Engineer: The target is a NadR/Ttd14 AAA domain-containing protein from Flavobacteriaceae, possibly a single domain of it: MNTIIGLRGKGGSGKTTTIGKLFELLEKNGYEIQSSSFGKIGIDFKAILIKKNIKIGLSSWGDSYDLVFNALKELMDDECMICVCACRTYDRINPGTNAAITQFTNYKHKFIEKTVANNTITIDEASSKDADVLFAEIEKLFKI

The starting nanobody, numbered sequentially along its chain, is: EVQLVESGGGLVQAGGSLRLSCVASGIAVKHKILAWYRQPPGNERDWVATIIGTATAYADSVKGRFTVSRDNAKNTLYLQMNSLEPEDTATYYCWDLVNNIWGQGTLVTVSS

Predicted complex (target, then binder):
């Protein structure tokens, strides 16, 4: 079943970095970017990766309902089987980023919470850990 | 330790060409999301080009004139700049999105 995985975290917690690290993990593992799929908005990006018949969409923009909704809609229109996107732990405005994800009832929804950086784990270390978790979730869905 | 070092900047007349290099250490440039930015004198950094996997993307102001590429064997990111215009005058930086590491920059001056 097609799945949306929402990476939930506060602004500045490393969600974009985490999704970038996930891109790198996917490419190292044989996924290739679909050349026409790359989109950039400020420091955030969207990309679609393909390995054999598996199509995975990534979007790192997670600050508003419209950004999350529009990014997911584009990935789904391109028939991505798994969409990984960013969203907020706590939305400032209703409807918010969590609502943008859950309204797609034809996809299964899974949320992965961003690891919070502190005195013992940096934002980079937390992002690497979370990227590994996201990668493992993707592999689990395809039983690779 | 990840480092990016740009080179190849200089003075060139309008209509000329330059190739900038960004040599990476501490990472392999293969598989990375890498970009060129530029900072015109007295202004903010503006995005120029990104290379991600086999895909490239360009700012509208440089499309058709600039080409980003990488050489994995030399661990180097390139920016080929053709048909240079005075408004291309800036300090050019390479950037690694995931590591959030910037180079120190290389100055390009395009004279009319």
């Amino acid at each position: 079943m097609n799945t949306i995985i929402g990476l939930r975290g506060k602004g500045g917690s490393g969600k974009t970095t985490t999704i970038g690290k996930l891109f790198e993990l996917l490419e190292k593992n044989g996924y290739e970017i679909q050349s026409s799929s790359f989109g950039k908005i400020g420091i955030d990006f969207k990309a679609i990766l393909i390995k054999k018949n598996i199509k995975i969409g990534l979007s790192s923009w997670g600050d508003s309902y419209d950004l999350v909704f529009n990014a997911l809609k584009e990935l789904m229109d391109d028939e991505c089987m798994i969409c990984v996107c960013a969203c907020r732990t706590y939305d400032r405005i209703n409807p918010g980023t969590n609502a943008a994800i859950t309204q797609f009832t034809n996809y299964k929804h899974k949320f992965i919470e961003k690891t919070v950086a502190n005195n013992t784990i940096t934002i980079d270390e937390a992002s690497s850990k979370d990227a590994d978790v996201l990668f493992a979730e993707i592999e689990k869905l395809f039983k690779i | 330790e990840v480092q990016l070092v740009e080179s190849g900047g200089g003075l060139v007349q309008a209509g000329g060409s330059l190739r900038l290099s960004c040599v990476a250490s501490g990472i392999a440039v293969k598989h990375k999301i890498l970009a060129w930015y530029r900072q015109p004198p007295g202004n903010e950094r503006d995005w120029v080009a990104t290379i991600i996997g086999t895909a490239t993307a360009y700012a509208d102001s440089v499309k058709g004139r600039f080409t980003v590429s990488r050489d994995n064997a030399k661990n180097t990111l390139y920016l080929q700049m053709n048909s240079l215009e005075p408004e291309d005058t800036a300090t050019y930086y390479c950037w690694d999105l995931v590591n959030n590491i910037w180079g120190q920059g290389t100055l390009v001056t395009v004279s009319s």

Analyst: Every structure and binding effect here is computed rather than measured.

Engineer: What does I33->L do in the binder's CDR1, where isoleucine rests against the target's F23 and F45?

Analyst: It is predicted to diminish binding, so the parent stays. Leucine keeps F45 and gains a backbone hydrogen bond to target E24, but loses F23. In the framework, binder Y37 loses its hydrogen bond to target K40. Isoleucine's branching probably fits the two rings better.

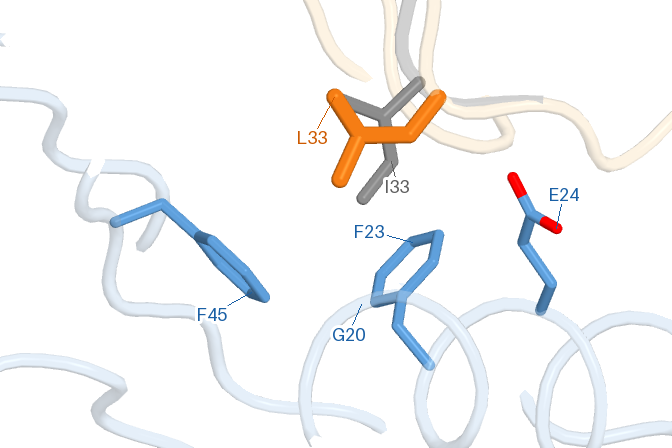
I33->L beside target F23, E24 and F45, with the old side chain gray, the new one orange and target residues blue. Throughout, dashed lines are the polar contacts of just the one model drawn; a bond that most other predictions lack is treated as absent in the text.

Engineer: Binder N99, in CDR3, has no stable contact with the target. What about N99->H?

Analyst: This is predicted to boost binding, and the mutant becomes the parent. Histidine only grazes target D124, while the binder's K32 and Y37 lose their respective bonds to target E24 and K40. These contacts don't explain the gain.

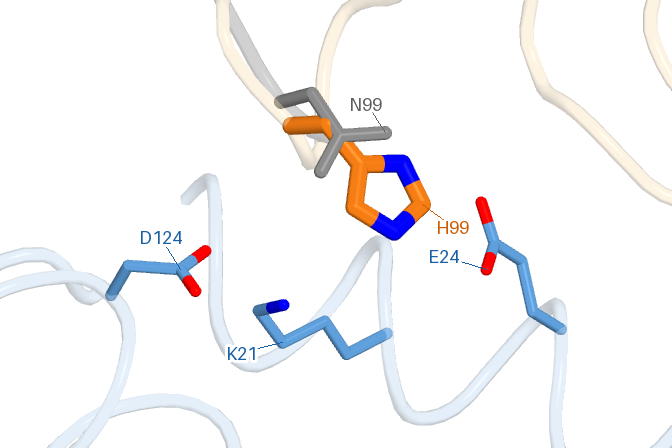
N99->H near target K21, E24 and D124.

Engineer: In CDR1, binder H31 hydrogen-bonds to target E27 and lies against E27 and K28. How does H31->I fare?

Analyst: It is predicted to diminish binding sharply and is dropped. No reliable bound arrangement emerges. Isoleucine has neither a hydrogen-bonding side chain nor a flat ring, so it likely suits this charged stretch of helix poorly.

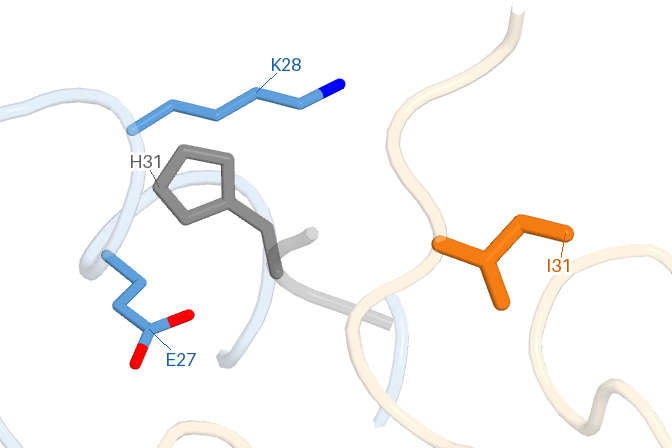
H31->I laid onto the parent's pose, with target E27 and K28.

Engineer: Take I52->M with A55->E, both in CDR2. Binder I52 nestles against target F23, I33, F38 and F45, and A55 meets target I33 and S35.

Analyst: Predicted binding is essentially unchanged, and neither is kept. Methionine retains those contacts and reaches target A47, while glutamate adds a hydrogen bond to the backbone of target S36. The two effects could be small, or could cancel.

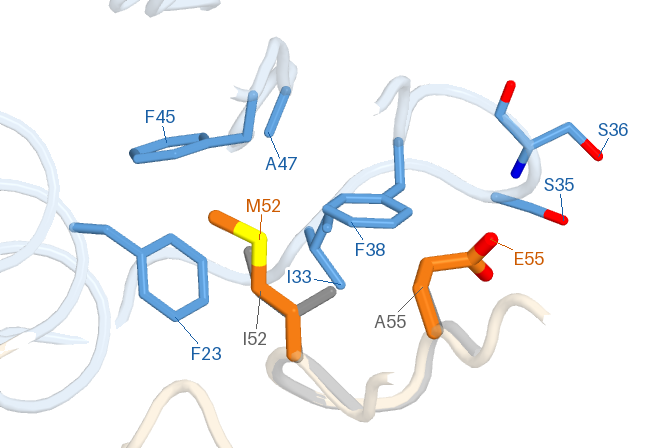
I52->M and A55->E with target F23, I33, S35, S36, F38, F45 and A47.

Engineer: And G53->P? That CDR2 glycine just brushes the target's F23, E27 and I33.

Analyst: The substitution is predicted to diminish binding greatly, so glycine stays. The mutant's placement on the target is uncertain. Proline adds bulk and restricts the backbone, and this turn may need glycine's small size or flexibility.

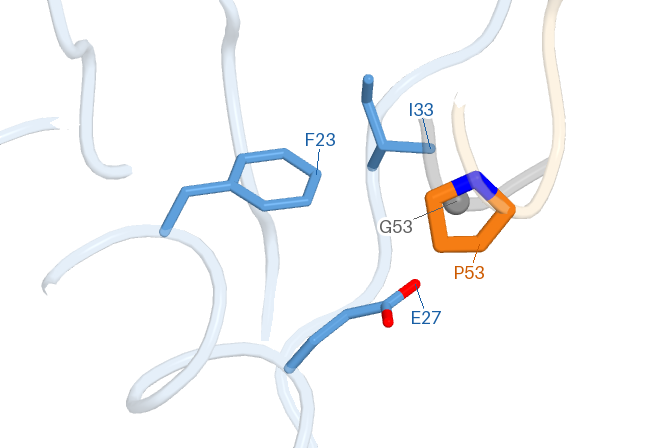
G53->P near target F23, E27 and I33.

Engineer: Back at binder H31, with its hydrogen bond to target E27 and its contact with K28, what does H31->Y do?

Analyst: Tyrosine is predicted to diminish binding, less severely than isoleucine, and histidine remains. The ring still lies against both residues, but the E27 hydrogen bond is gone, although binder Y37 regains its bond to target K40. A ring probably preserves the packing, with histidine better shaped to bond as well.

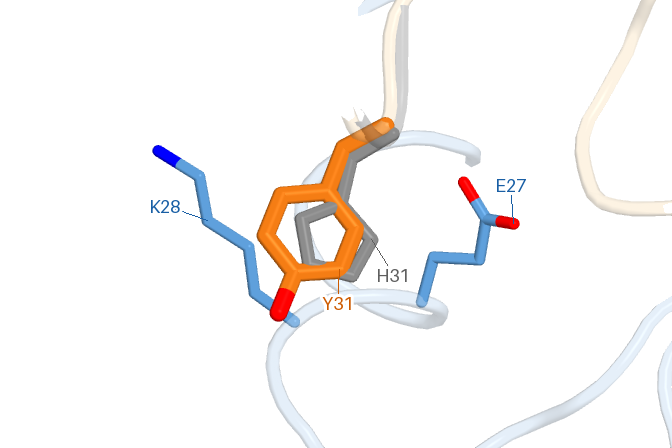
H31->Y with target E27 and K28.

Engineer: What about D96->G with H99->Y in CDR3? The parent's D96 holds no lasting contact, and H99 skims target D124.

Analyst: Together they are predicted to diminish binding, and both are set aside. Glycine makes no stable contact either, and tyrosine skims D124 as histidine does. The contacts offer no explanation, and neither substitution can be singled out.

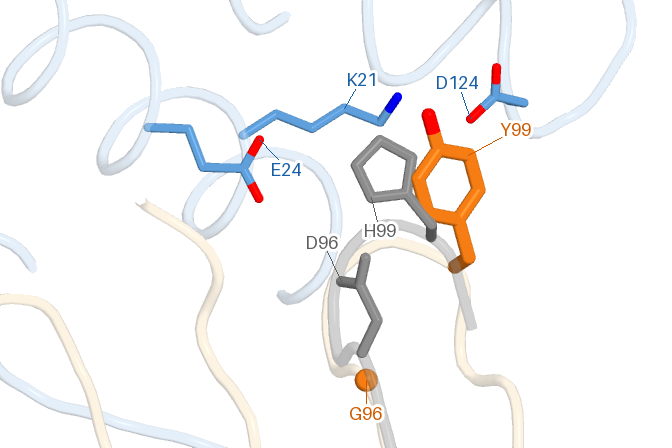
D96->G and H99->Y near target K21, E24 and D124.

Engineer: Binder V98, also in CDR3, sits against G20, K21 and E24 on a target helix. What happens with V98->R?

Analyst: Arginine is predicted to diminish binding severely, so the parent stands. There is no dependable pose to inspect. It could in principle pair with E24, but its long side chain may crowd the helix, and its charge may repel K21.

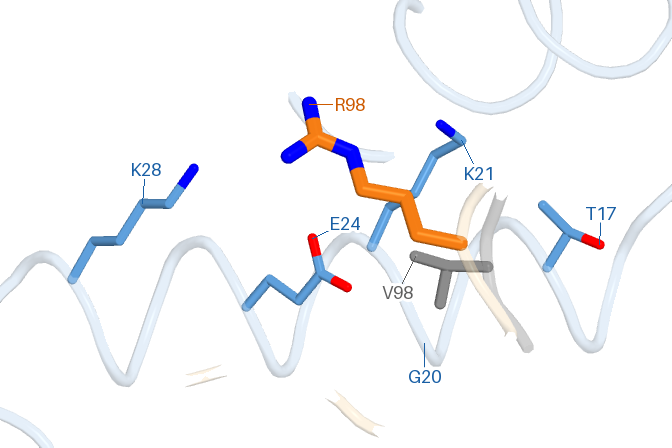
V98->R laid onto the parent's pose, with target T17, G20, K21, E24 and K28.

Engineer: Suppose I33->L comes with V98->L. The binder's isoleucine touches target F23 and F45, and its valine touches G20, K21 and E24.

Analyst: The pair is predicted to diminish binding steeply and is discarded. The complex cannot be modelled with confidence. I33->L is unfavorable alone in the starting design, and extra bulk at 98 may add to that, but their shares are unknown.

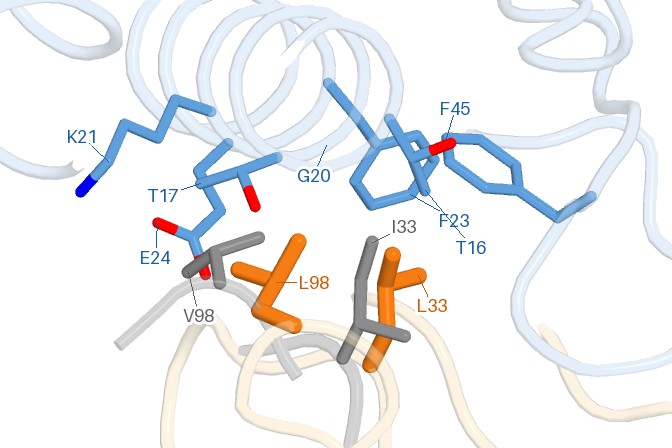
I33->L and V98->L with target G20, K21, F23, E24 and F45.

Engineer: What does A55->E do by itself, where the CDR2 alanine meets target I33 and S35?

Analyst: Alone it is predicted to boost binding, giving a new parent. Glutamate keeps both contacts and hydrogen-bonds to the backbone of target S36, plausibly anchoring CDR2 to that loop. This suggests that methionine at 52 offsets the benefit in the earlier pair.

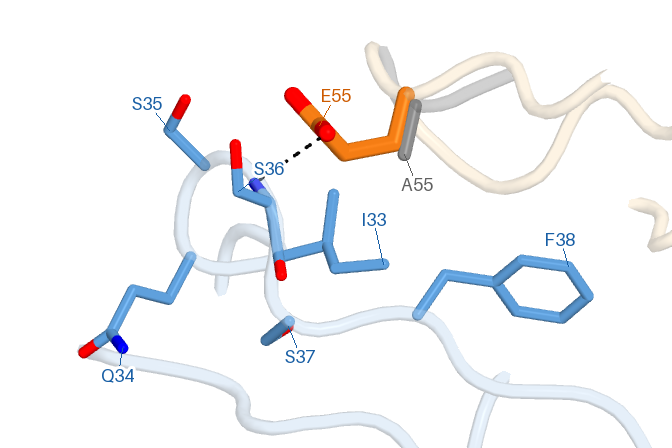
A55->E with target I33, S35 and S36.

Engineer: Consider I52->L with A57->N in CDR2. Binder I52 contacts target F23, I33, F38 and F45, and A57 leans on F38.

Analyst: This mutant is predicted to diminish binding heavily and is not carried forward. Leucine loses F45, asparagine still meets F38, and binder Y37 bonds to target K40 again. A polar amide may sit poorly against the F38 ring, though this pair alone cannot separate that from the lost contact.

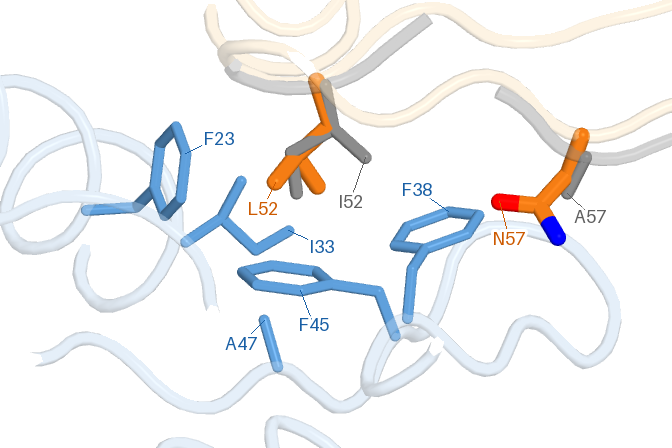
I52->L and A57->N with target F23, I33, F38 and F45.

Engineer: And I52->L with V98->G? Binder I52 has those same four hydrophobic neighbors, and V98 rests on target G20, K21 and E24.

Analyst: The combination is predicted to boost binding greatly and becomes the parent. Leucine again gives up target F45, but binder L97 now reaches it. The backbone of G98 hydrogen-bonds to target K21, and binder K32 no longer sits near the like-charged target K28.

Removing the valine side chain may let CDR3 settle closer, consistent with the poor predictions for mutants bulkier there. Neither substitution appears alone, so the credit is shared. Leucine's tolerance here does cast suspicion on asparagine in the previous mutant.

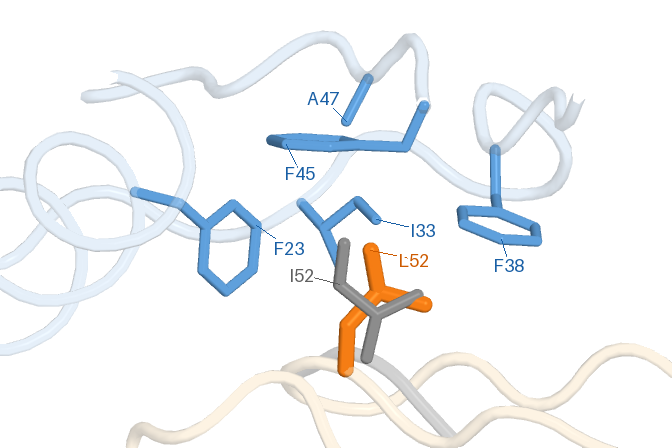
I52->L with target F23, I33, F38 and F45.

Engineer: What about L52->W with E55->L? Binder L52 sits among target F23, I33 and F38, while E55 touches target I33 and S35 and bonds to the S36 backbone.

Analyst: They are predicted to diminish binding drastically, so the parent holds. No trustworthy pose results. Tryptophan may overfill the hydrophobic patch, and leucine cannot make glutamate's hydrogen bond. Either or both could be responsible.

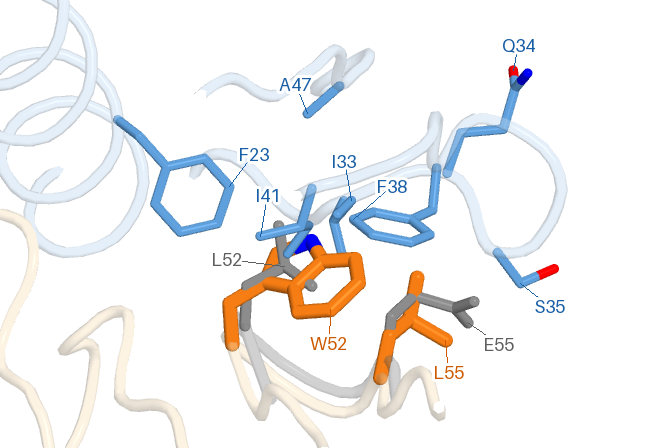
L52->W and E55->L with target F23, I33, S35 and F38.

Engineer: Binder T50, in CDR2, presses against target F38. How does T50->Y compare?

Analyst: It is predicted to diminish binding, and threonine is retained. Tyrosine keeps F38 and also reaches target K40, so the loss isn't evident from the contacts. The large ring may fit awkwardly where a compact side chain suffices.

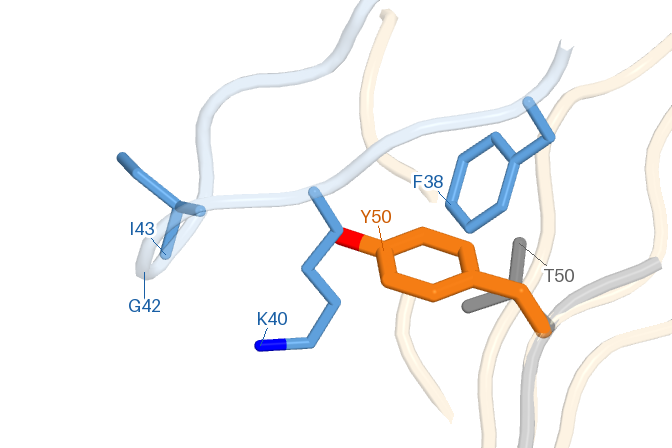
T50->Y with target F38, K40, G42 and I43.

Engineer: What does G53->S do, given the binder glycine's faint contact with target F23, E27 and I33?

Analyst: Serine is predicted to diminish binding, though less than proline, and is not kept. It hydrogen-bonds to target E27 and rests on target I33, yet these apparently don't compensate for losing glycine. Both substitutions here point to a turn that prefers no side chain.

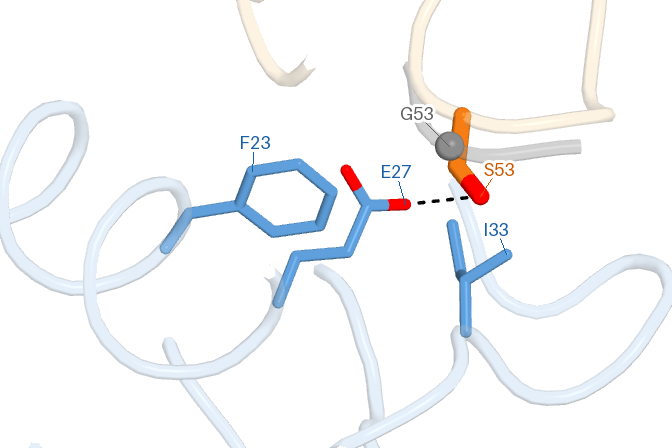
G53->S with target F23, E27 and I33.

Engineer: Its CDR2 neighbor T54 only grazes target I33. And T54->L?

Analyst: Binding is predicted to stay about level, so the parent is unchanged. Leucine's contact with target I33 is just as light. The position probably lies too near the interface's edge for added hydrophobicity to count.

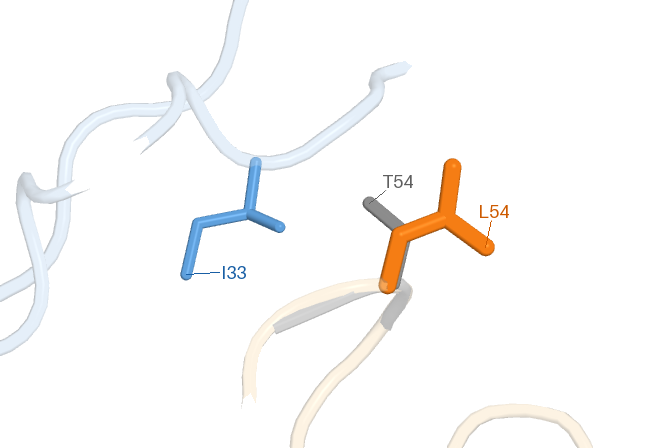
T54->L near target I33.

Engineer: How does I33->L fare in this parent, where the binder's isoleucine still touches target F23 and F45?

Analyst: Once more it is predicted to diminish binding, and isoleucine stays. Leucine holds F45 but loses F23. The same loss in two parents supports the inference that shape matters here, since the two side chains are equal in size.

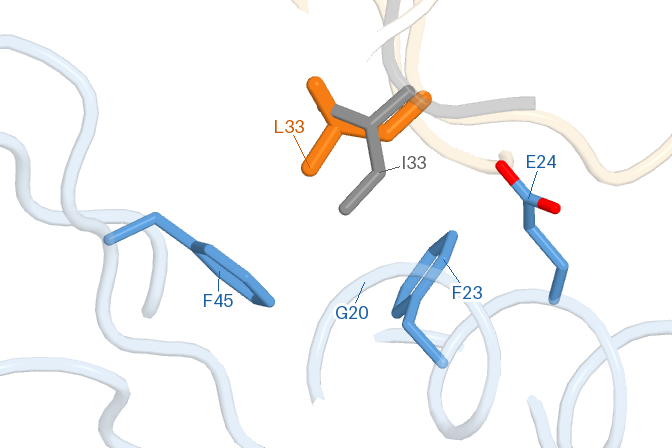
I33->L with target G20, F23, E24 and F45.

Engineer: Which design comes out best overall?

Analyst: The one carrying I52->L, A55->E, V98->G and N99->H. Its interface is modelled with confidence, and it is predicted to boost binding greatly over the start: EVQLVESGGGLVQAGGSLRLSCVASGIAVKHKILAWYRQPPGNERDWVATILGTETAYADSVKGRFTVSRDNAKNTLYLQMNSLEPEDTATYYCWDLGHNIWGQGTLVTVSS

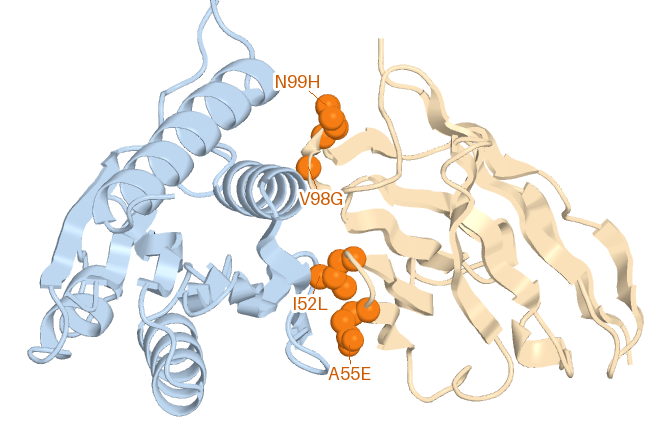
The final complex, with the target pale blue, the binder pale orange and side chains that differ from the start as orange spheres.

Engineer: So what does this target want from a binder?

Analyst: The predictions favor medium-sized aliphatic side chains on the hydrophobic patch formed by target F23, I33, F38 and F45. Binder I33 spans F23 and F45, L52 covers F23, I33 and F38, and L97 meets F45 and T16. Compact T50 and A57 flank target F38, while the binder's W47 and W95 rest on target K40 and I43, respectively.

Around that patch, they favor well-placed polar partners: binder H31 bonding to target E27, K32 forming a salt bridge with target E24, and E55 reaching the target's S36 backbone. Glycine is preferred at binder position 53 and, alongside L52, at 98, where the backbone bonds to target K21. Histidine is favored at 99 for unclear reasons.

They argue against leucine at binder position 33, isoleucine or tyrosine at 31, tyrosine at 50, proline or serine at 53, and bulk at 98. Tryptophan at 52, leucine at 55 and asparagine at 57 are suspect, though seen only in pairs. An added contact alone is no guarantee of better predicted binding.